# A nanobody against an archaeal glyoxalase-family protein, step by step

The target is a glyoxalase/bleomycin resistance/dioxygenase family protein from Archaea.

Target sequence: MVWDYEMSGIVLSLVVLQSQNIEDTRLFYQHLLGEELKEEQHGNGPKHYSCLLGEFILEIYPQRTNERGTDQLGFVVDSLEQILDCVAPEYVRRGPFDTVDGRGLLLRDPDGRLVYLEEKRT

Starting nanobody, numbered straight along the chain: EVQLVESGGGLVQPGGSLRLSCAASGYTFSSLDFGWYRQAPGKGREFVAAIYSDGSTRYADSVKGRFTISRDNSKNTVYLQMNSLRAEDTAVYYCAALELSFPPYEYWGQGTQVTVSS

Predicted structure:
Amino acid sequence: MVWDYEMSGIVLSLVVLQSQNIEDTRLFYQHLLGEELKEEQHGNGPKHYSCLLGEFILEIYPQRTNERGTDQLGFVVDSLEQILDCVAPEYVRRGPFDTVDGRGLLLRDPDGRLVYLEEKRT
Amino acid sequence: EVQLVESGGGLVQPGGSLRLSCAASGYTFSSLDFGWYRQAPGKGREFVAAIYSDGSTRYADSVKGRFTISRDNSKNTVYLQMNSLRAEDTAVYYCAALELSFPPYEYWGQGTQVTVSS
């Protein structure tokens, strides 16, 4: 029996990426996601970029320090070839490579953050 | 856990050569991908060369034909042979290892200084 599990009452609503390279990082994620990242500014806060990615908001904020982030992102995508056509080759860290249930591609964004892409077999 | 220790940096004249070593400790060396990155003062860290677990390699355009990455699985060591060095190659050189797991995990060394100066 496979249990149909659903996390009740907890929803990821916002992810904020800190960036010293906000324009380059905006373009990287625009190309990767196929979504326009729109300029926003809230009150007296800094200019940042934002898009809705499924059910949550992805934002890119200017970072005040020069520390490299250690967090990683993962996405499931329809086609690694489409991604490779859209991102500059210097952002490719590894792959494409075979996985148990499809293929993987590892990118490094302009801020040094690893971005793992999965293409699942259908 | 993988630990990486770089060595072989130093002061060299333009046109000279150096060989960097990256000694890896841990029990999965042959399955790891390795890379060399460098960072000059006031600049971001840039890709130099990679060697994958299948033995294939990749180089930044700025170092093609001058630098050679290699690995010796019996010694758990990755090398960067740097020939025809130029002033613009001056940087701290970092070794990185990539474990392709879910999620991927990356290990970094502490870096070794390379200075190309008359």
């Amino acid at each position: 029996m496979v249990w149909d599990y659903e996390m009740s009452g907890i929803v990821l609503s916002l992810v904020v990426l800190q960036s010293q390279n906000i324009e380059d990082t905006r373009l990287f994620y625009q190309h990767l996601l196929g979504e326009e990242l729109k300029e926003e500014q809230h009150g007296n806060g800094p200019k940042h970029y934002s898009c809705l990615l499924g059910e949550f908001i992805l934002e890119i904020y200017p970072q005040r320090t020069n520390e490299r982030g250690t967090d990683q992102l993962g996405f499931v995508v329809d086609s690694l070839e489409q991604i490779l056509d859209c991102v500059a080759p210097e952002y490719v860290r590894r792959g494409p490579f075979d996985t148990v249930d499809g293929r993987g591609l590892l990118l490094r964004d302009p801020d040094g953050r690893l971005v793992y892409l999965e293409e699942k077999r259908t | 856990e993988v630990q990486l220790v770089e060595s072989g940096g130093g002061l060299v004249q333009p046109g000279g050569s150096l060989r960097l070593s990256c000694a890896a400790s841990g029990y999965t060396f042959s399955s790891l991908d390795f890379g060399w990155y460098r960072q000059a003062p006031g600049k971001g860290r840039e890709f130099v060369a990679a060697i994958y677990s299948d033995g294939s390699t990749r180089y930044a355009d700025s170092v093609k034909g001058r630098f050679t990455i290699s690995r010796d699985n019996s010694k758990n060591t990755v090398y960067l042979q740097m020939n025809s060095l130029r002033a613009e190659d001056t940087a701290v050189y970092y070794c990185a290892a990539l474990e392709l797991s879910f999620p991927p995990y990356e290990y970094w060394g502490q870096g070794t200084q390379v200075t190309v100066s008359s």

Every structure and every outcome below comes from computation, and no experiment has yet checked any of them.

1. What happens when a small CDR2 residue and a small CDR3 residue are both replaced? The substitutions are S53V and A96E. In the starting nanobody, Ser53 only brushes the target's Arg94, and Ala96 in CDR3 only brushes the target's Arg93. The pair scores above the start and becomes the parent sequence. Val53 finds no lasting contact, while Glu96 forms salt bridges with target Arg93 and Arg108. Some neighboring contacts go, including the hydrogen bond from the binder's Tyr37 to Arg93. The likely gain is a negative charge placed between two positive ones, though the two substitutions are not separated here.

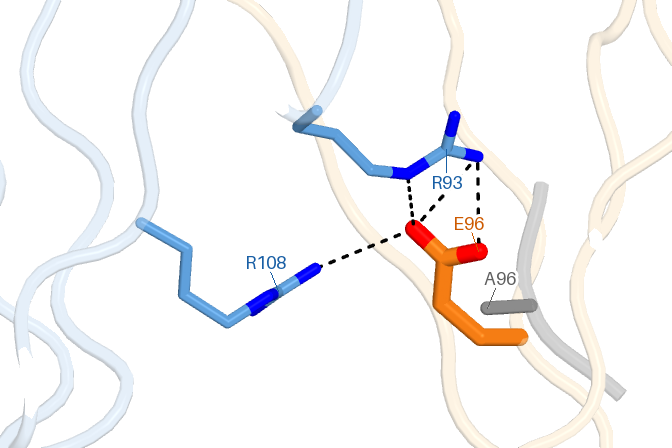
Close-up of A96E with target Arg93 and Arg108; the old side chain is gray, the new one orange and the target's residues blue. These views use one predicted model apiece and draw its polar contacts as dashes; some don't hold up in repeat predictions, and the text doesn't count them.

2. Does the nanobody need both the charge at 96 and the ring at 102? This step combines E96A with F102P, both in CDR3. Glu96 holds its two salt bridges, and Phe102 packs against the target's Tyr116. Predicted affinity falls, so the parent sequence stays. Neither Ala96 nor Pro102 keeps a steady contact. The binder's Glu106 picks up a salt bridge with Arg93, but that does not make up the difference. Alanine has no charge to offer the arginines and proline has no aromatic ring, so either loss could be responsible.

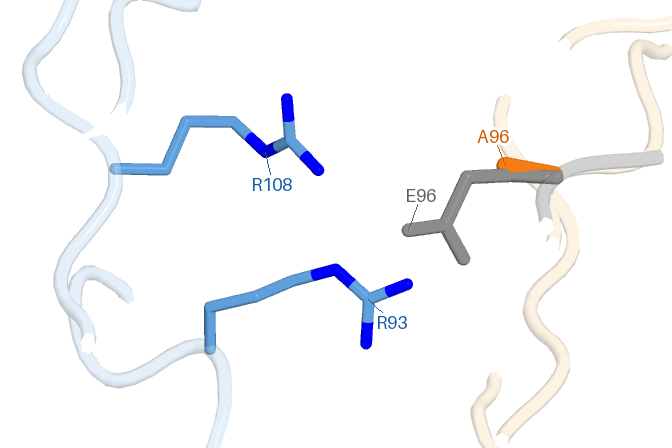
Close-up of E96A with target Arg93 and Arg108.

3. What if one position gains bulk and another gains a hydroxyl group? The substitutions are A50I in CDR2 and F102Y in CDR3. Ala50 just grazes target Arg93, and Phe102 packs on target Tyr116. Together they lift the predicted affinity, and the double variant is the new parent sequence. Ile50 now packs on Arg93. Tyr102 keeps Tyr116, also packs on the target's Glu118 and hydrogen-bonds to it. The binder's Asp33 adds a salt bridge with Arg93 as well. A larger side chain and an added polar group probably both help, but their shares are unknown.

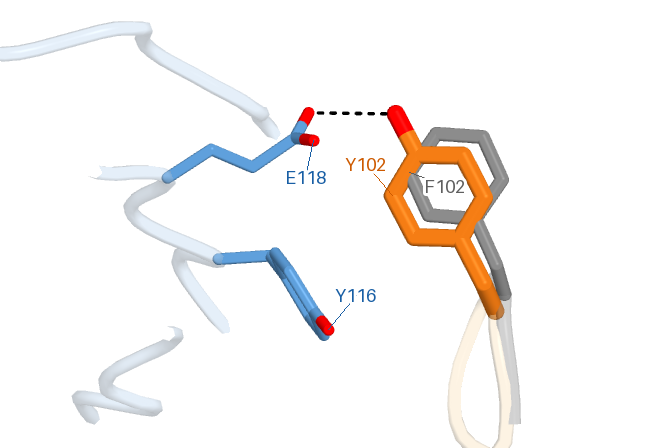
Close-up of F102Y with target Tyr116 and Glu118.

4. Can a bigger hydrophobic residue improve on leucine in the middle of CDR3? Here L98F is tried alone. Leu98 packs against target Arg93 and Leu106. The variant scores far below the parent sequence, which is kept. This is surprising from the contacts alone, since Phe98 still touches Arg93 and Leu106 and adds Arg94. The contacts do not explain the drop; one possibility is that the bulkier ring fits this spot poorly.

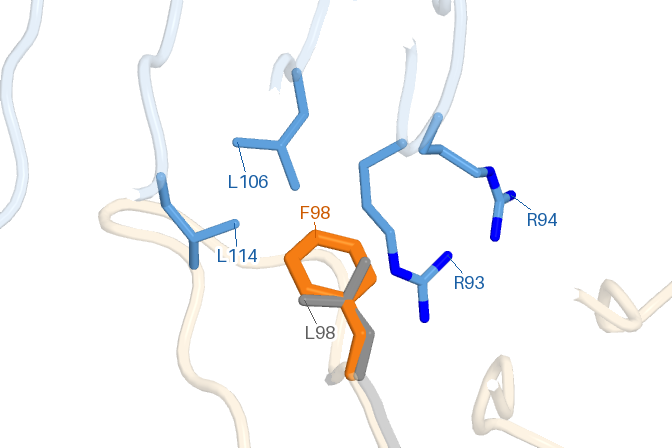
Close-up of L98F with target Arg93, Arg94, Leu106 and Leu114.

5. What does a positive charge do at position 52? Y52R replaces a CDR2 tyrosine whose side chain hydrogen-bonds to the backbone of target Arg93 and whose ring packs on target Arg94. With arginine there, predicted affinity drops, and the parent sequence is unchanged. Arg52 loses the hydrogen bond and hardly meets Arg94. Like charges repel, which probably makes a third arginine unwelcome beside these two.

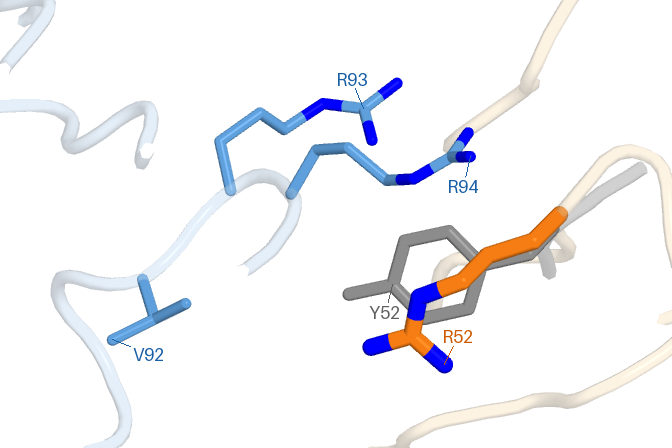
Close-up of Y52R with target Val92, Arg93 and Arg94.

6. How does CDR3 respond when its polar and nonpolar roles are altered at two places? This step joins L98S to E106M. Leu98 packs on target Arg93 and Leu106, while Glu106 forms a salt bridge with target Arg108 and packs on target Leu114. The result is a large fall in predicted affinity, and the parent sequence is retained. The model gives no reliable placement for the variant, so its new contacts cannot be described. Serine is less greasy than leucine and methionine carries no charge; either change, or both, may be to blame.

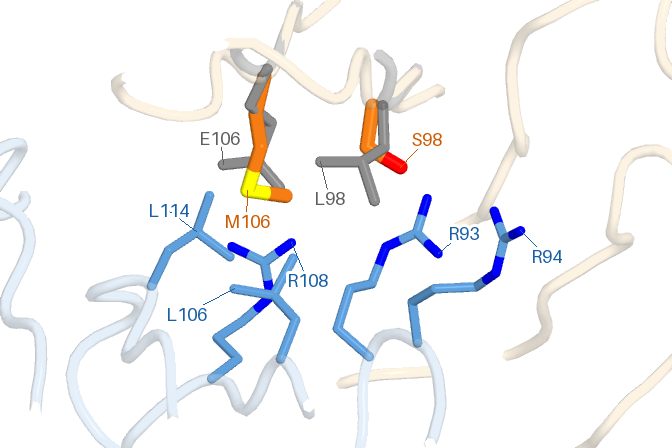
Close-up of L98S and E106M, laid onto the earlier design's pose, with target Arg93, Arg94, Leu106, Arg108 and Leu114.

7. Would an acid at position 50 serve better than a hydrophobic residue? I50D swaps the CDR2 isoleucine that packs on target Arg93. The two versions score about level, so the parent sequence carries on. Asp50 still packs on Arg93 and adds a salt bridge with it. Meanwhile the binder's Asp33 loses its own salt bridge with Arg93 and its packing on Arg94. The simplest reading is a trade: two acids compete for the same arginine, and little is gained overall.

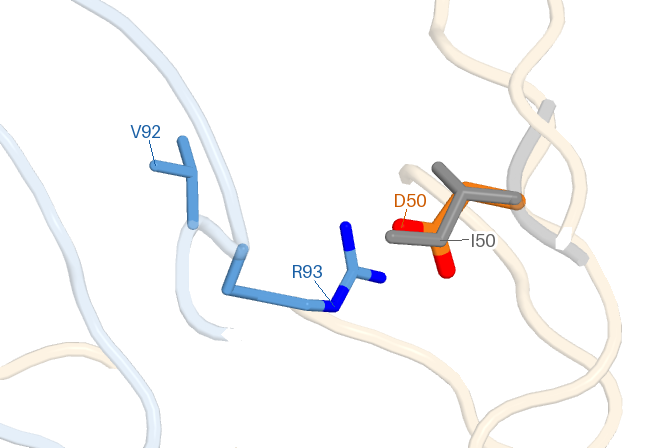
Close-up of I50D with target Val92 and Arg93.

8. Could an aromatic ring take over from the acid at 106? E106F is a single substitution near the end of CDR3, where Glu106 bridges to target Arg108 and packs on target Leu114. Its score lands far below that of the parent sequence, which remains in place. No trustworthy pose emerges, so the fate of those contacts is unknown. Phenylalanine is uncharged and cannot form a salt bridge with Arg108, which is the probable cost.

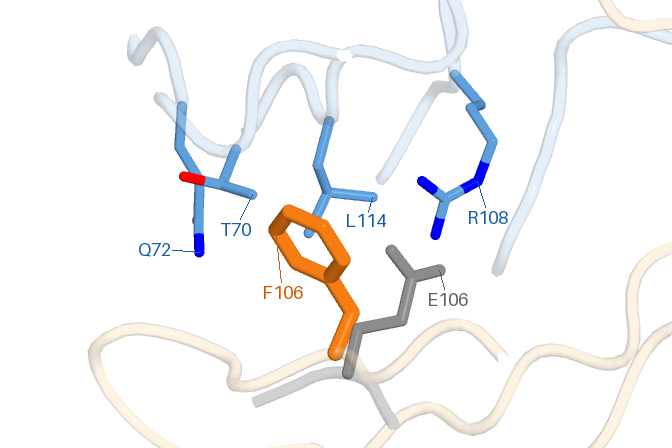
Close-up of E106F with target Thr70, Gln72, Arg108 and Leu114.

9. What if the charge at 96 and the hydroxyl at 102 are removed together? The substitutions are E96A and Y102F. Glu96 makes salt bridges with target Arg93 and Arg108; Tyr102 packs on target Tyr116 and Glu118 and hydrogen-bonds to Glu118. The double variant scores below the parent sequence and is set aside. Ala96 only skims Arg93, and Phe102 keeps no steady contact. The binder's Glu106 gains a salt bridge with Arg93, but Asp33 loses one. Both substitutions remove polar partners, so the fall cannot be assigned to either.

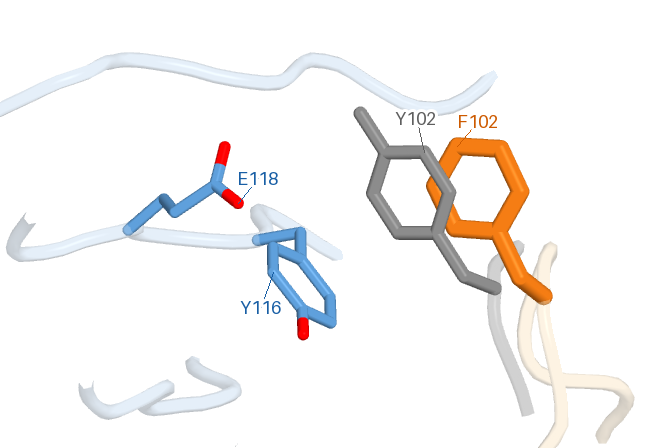
Close-up of Y102F with target Tyr116 and Glu118.

10. How much rests on the single acid in CDR1? D33G removes the side chain of Asp33, which forms salt bridges with target Arg93 and Arg94 and packs on Arg94. Predicted affinity falls steeply, and the parent sequence stands. The complex is no longer placed with confidence, so no new contacts can be listed. Since this substitution is alone, the drop belongs to it, and the likeliest cause is the missing negative charge facing two arginines.

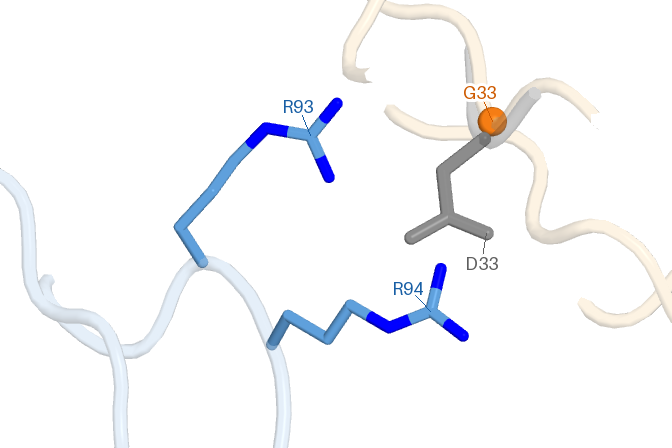
Close-up of D33G with target Arg93 and Arg94.

11. Are the CDR3 leucines replaceable by similar hydrophobic residues? L98I and L100V are made together. Leu98 packs on target Arg93 and Leu106, and Leu100 packs on target Arg94 and Phe97. The pair scores lower than the parent sequence, which is kept. Yet Ile98 holds both of its contacts and adds Leu114, and Val100 retains both of its own. Only the binder's Pro104 loses packing, on Leu114. These contacts hardly account for the result; the altered side-chain shapes may simply fit less well.

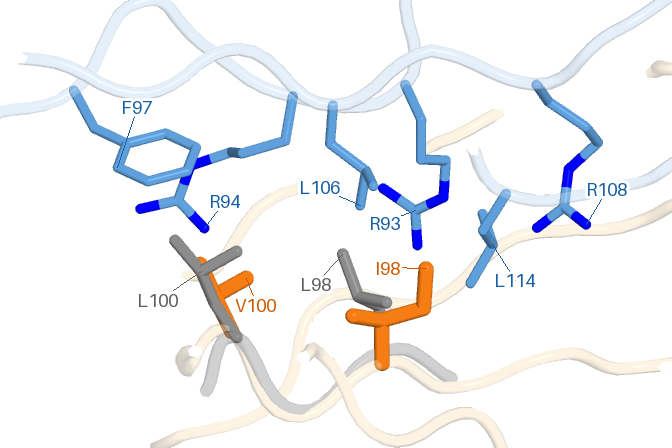
Close-up of L98I and L100V with target Arg93, Arg94, Phe97, Leu106, Arg108 and Leu114.

12. What happens when the loss of charge at 96 is paired with a substitution away from the contacts? S56G in CDR2 accompanies E96A. Ser56 has no steady contact with the target, whereas Glu96 bridges to target Arg93 and Arg108. Predicted affinity declines, leaving the parent sequence as it was. Gly56 also touches nothing lasting, and Ala96 only grazes Arg93. The binder's Tyr52 gives up its hydrogen bond to the Arg93 backbone too. Losing the charge at 96 is the more plausible cause, although glycine's effect is not isolated.

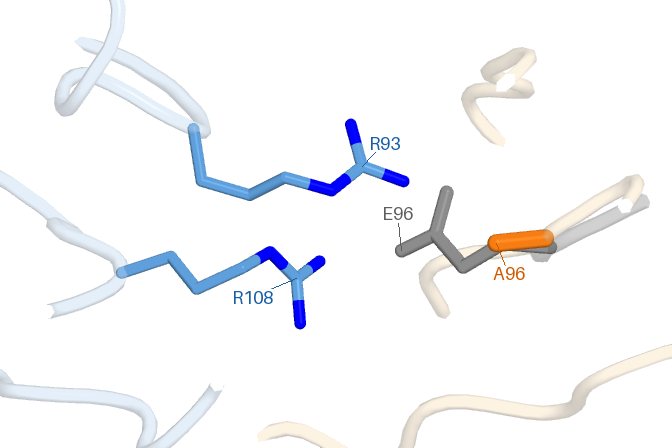
Close-up of E96A with target Arg93 and Arg108.

13. Does position 52 need its tyrosine, or will a plain hydrophobic residue do? In Y52L, the outgoing CDR2 side chain hydrogen-bonds to the backbone of target Arg93 and packs on target Arg94. The score hardly moves, and the parent sequence is not replaced. Leu52 loses the hydrogen bond but still packs on Arg94. This suggests that an uncharged side chain able to pack here matters more than the hydrogen bond.

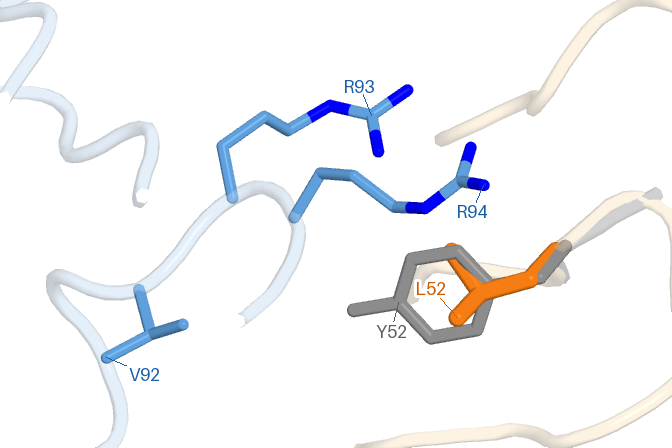
Close-up of Y52L with target Val92, Arg93 and Arg94.

14. What if two residues that meet Arg93 are both cut back to alanine? This step makes I50A and E96A. Ile50 packs on target Arg93, and Glu96 bridges to target Arg93 and Arg108. The variant scores far below the parent sequence, which continues. Ala50 has no steady contact and Ala96 barely reaches Arg93. The binder's Tyr37 and Glu106 gain contacts with Arg93, without rescuing the prediction. Lost bulk and lost charge both plausibly contribute, in unknown proportion.

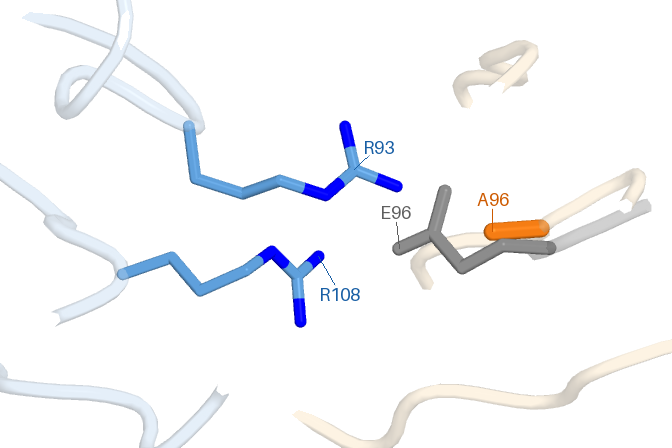
Close-up of E96A with target Arg93 and Arg108.

15. Can leucine replace an arginine in CDR2 while proline replaces a leucine in CDR3? The substitutions are R58L and L100P. The side chain of Arg58 hydrogen-bonds to the backbone of target Pro89 and Val92, and Leu100 packs on target Arg94 and Phe97. Predicted affinity is lower, so the parent sequence holds. Leu58 makes only passing contact, and Pro100 loses Phe97. Nearby, Leu98 and Glu99 gain backbone hydrogen bonds to Arg94, while Asp33 and Tyr52 lose their packing on it. Leucine's side chain cannot hydrogen-bond, which may explain part of the fall, but proline's share is unresolved.

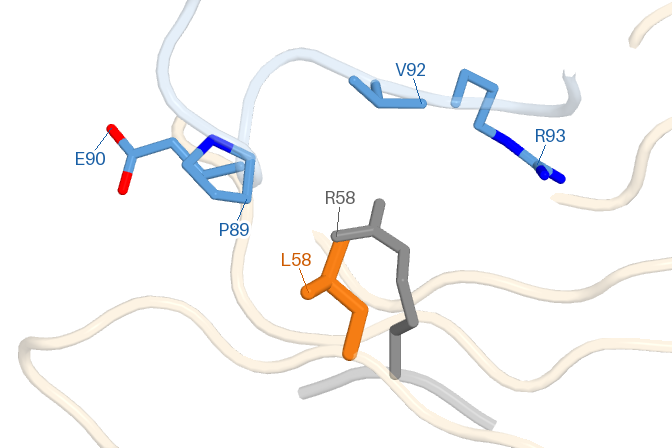
Close-up of R58L with target Pro89, Glu90, Val92 and Arg93.

16. How does this site take a lysine at 98 alongside a smaller residue at 50? I50A and L98K alter two side chains that pack on target Arg93; Leu98 also packs on target Leu106. Together they bring a large drop in predicted affinity, and the parent sequence is kept. The modelled pose is too uncertain to read contacts from. Lysine brings positive charge toward an arginine, a likely penalty, but the loss of bulk at 50 may matter as well.

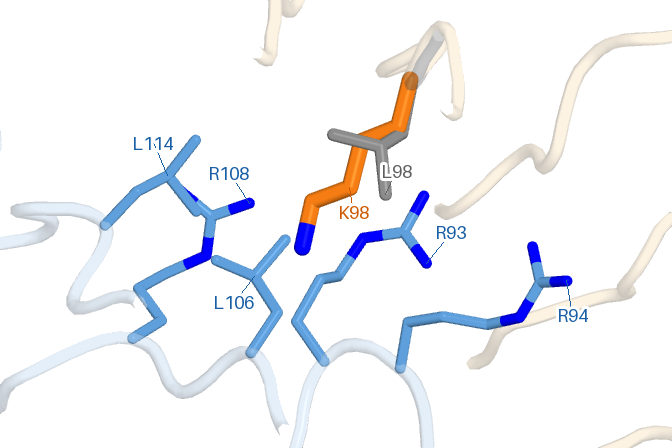
Close-up of L98K, laid onto the earlier design's pose, with target Arg93, Arg94, Leu106, Arg108 and Leu114.

17. Is any acid good enough at position 33? D33E is tested with P103Q in CDR3. Asp33 forms salt bridges with target Arg93 and Arg94, and packs on Arg94; Pro103 just touches target Gln72. The pair scores far below the parent sequence, which stays. Glu33 reproduces every listed contact of Asp33, while Gln103 has none that lasts. Elsewhere, the binder's Tyr52, Leu100 and Tyr102 each lose packing. Glutamate's extra length may disturb its neighbors, but P103Q could also be involved.

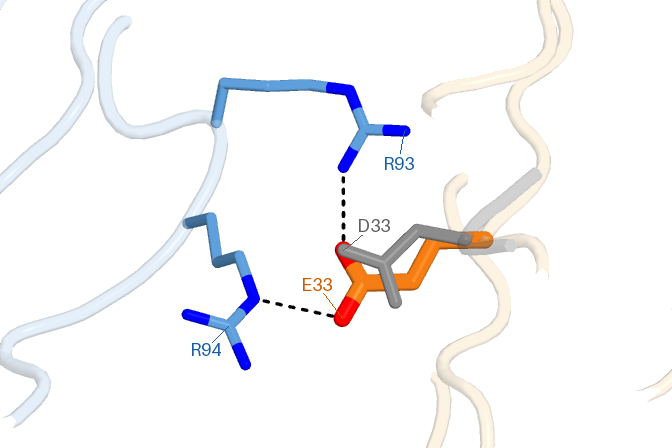
Close-up of D33E with target Arg93 and Arg94.

18. Would a shorter acid change anything at position 106? E106D keeps the charge but trims the side chain. Glu106 has a salt bridge with target Arg108 and packs on target Leu114. Predicted affinity rises, and the variant becomes the parent sequence. Asp106 keeps both contacts and adds a salt bridge with the target's Arg68, although the binder's Tyr102 loses its packing on Glu118. The shorter acid probably sits better among the positive charges here.

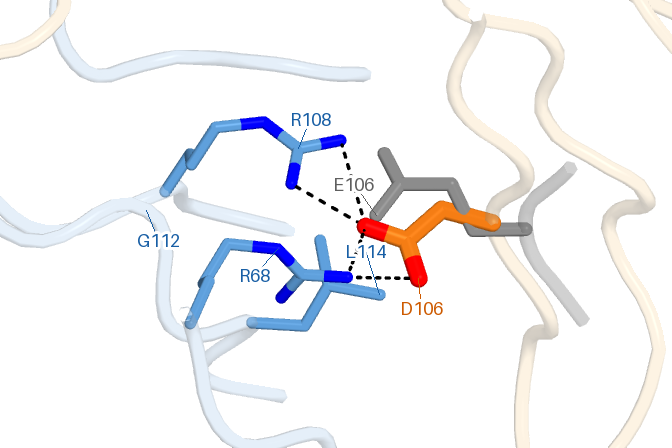
Close-up of E106D with target Arg68, Arg108, Gly112 and Leu114.

The best design overall is therefore the one from step 18. It carries A50I, S53V, A96E, F102Y and E106D, and its predicted affinity is far above that of the start. Its modelled interface is held with moderate confidence.

Final nanobody: EVQLVESGGGLVQPGGSLRLSCAASGYTFSSLDFGWYRQAPGKGREFVAIIYVDGSTRYADSVKGRFTISRDNSKNTVYLQMNSLRAEDTAVYYCEALELSYPPYDYWGQGTQVTVSS

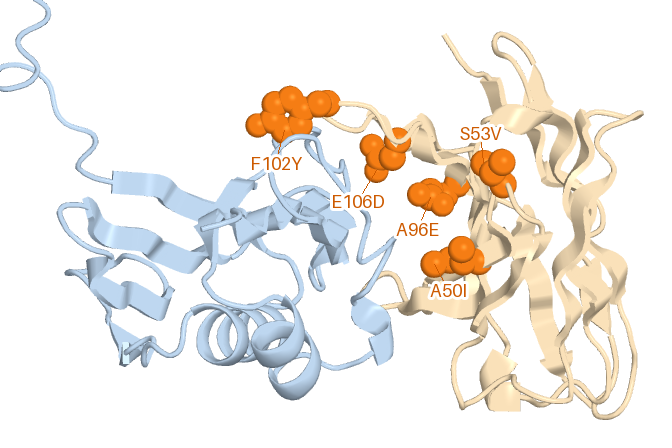
The whole final complex, with the target pale blue, the binder pale orange, and the side chains that differ from the start shown as orange spheres.

What does this target want from a binder? Its site is rich in arginines (Arg68, Arg93, Arg94 and Arg108), and the predictions favor meeting them with well-placed acids. Position 33 favors aspartate: glycine alone costs a great deal, and glutamate does badly in company with P103Q. Position 106 also favors an acid, with aspartate above glutamate and phenylalanine far below. Glutamate at 96 arrives in a step that gains, and every return to alanine falls, though always alongside another substitution.

Between the charges, the predictions favor hydrophobic side chains of the right size. Leucine is the best residue tried at 98, where phenylalanine alone is much worse, and at 100, where the alternatives were tested only in pairs. Position 52 accepts tyrosine or leucine but not arginine. Position 50 does equally well with isoleucine or aspartate, while alanine appears only in pairs that do poorly. Tyrosine suits 102, and arginine at 58 can hydrogen-bond to the target's backbone, but neither is proven by a substitution made alone.

What the predictions advise against is added positive charge near the arginines, loss of the acids at 33 and 106, and extra bulk at 98. Contacts alone are an imperfect guide, since some variants keep nearly all of theirs and still score lower.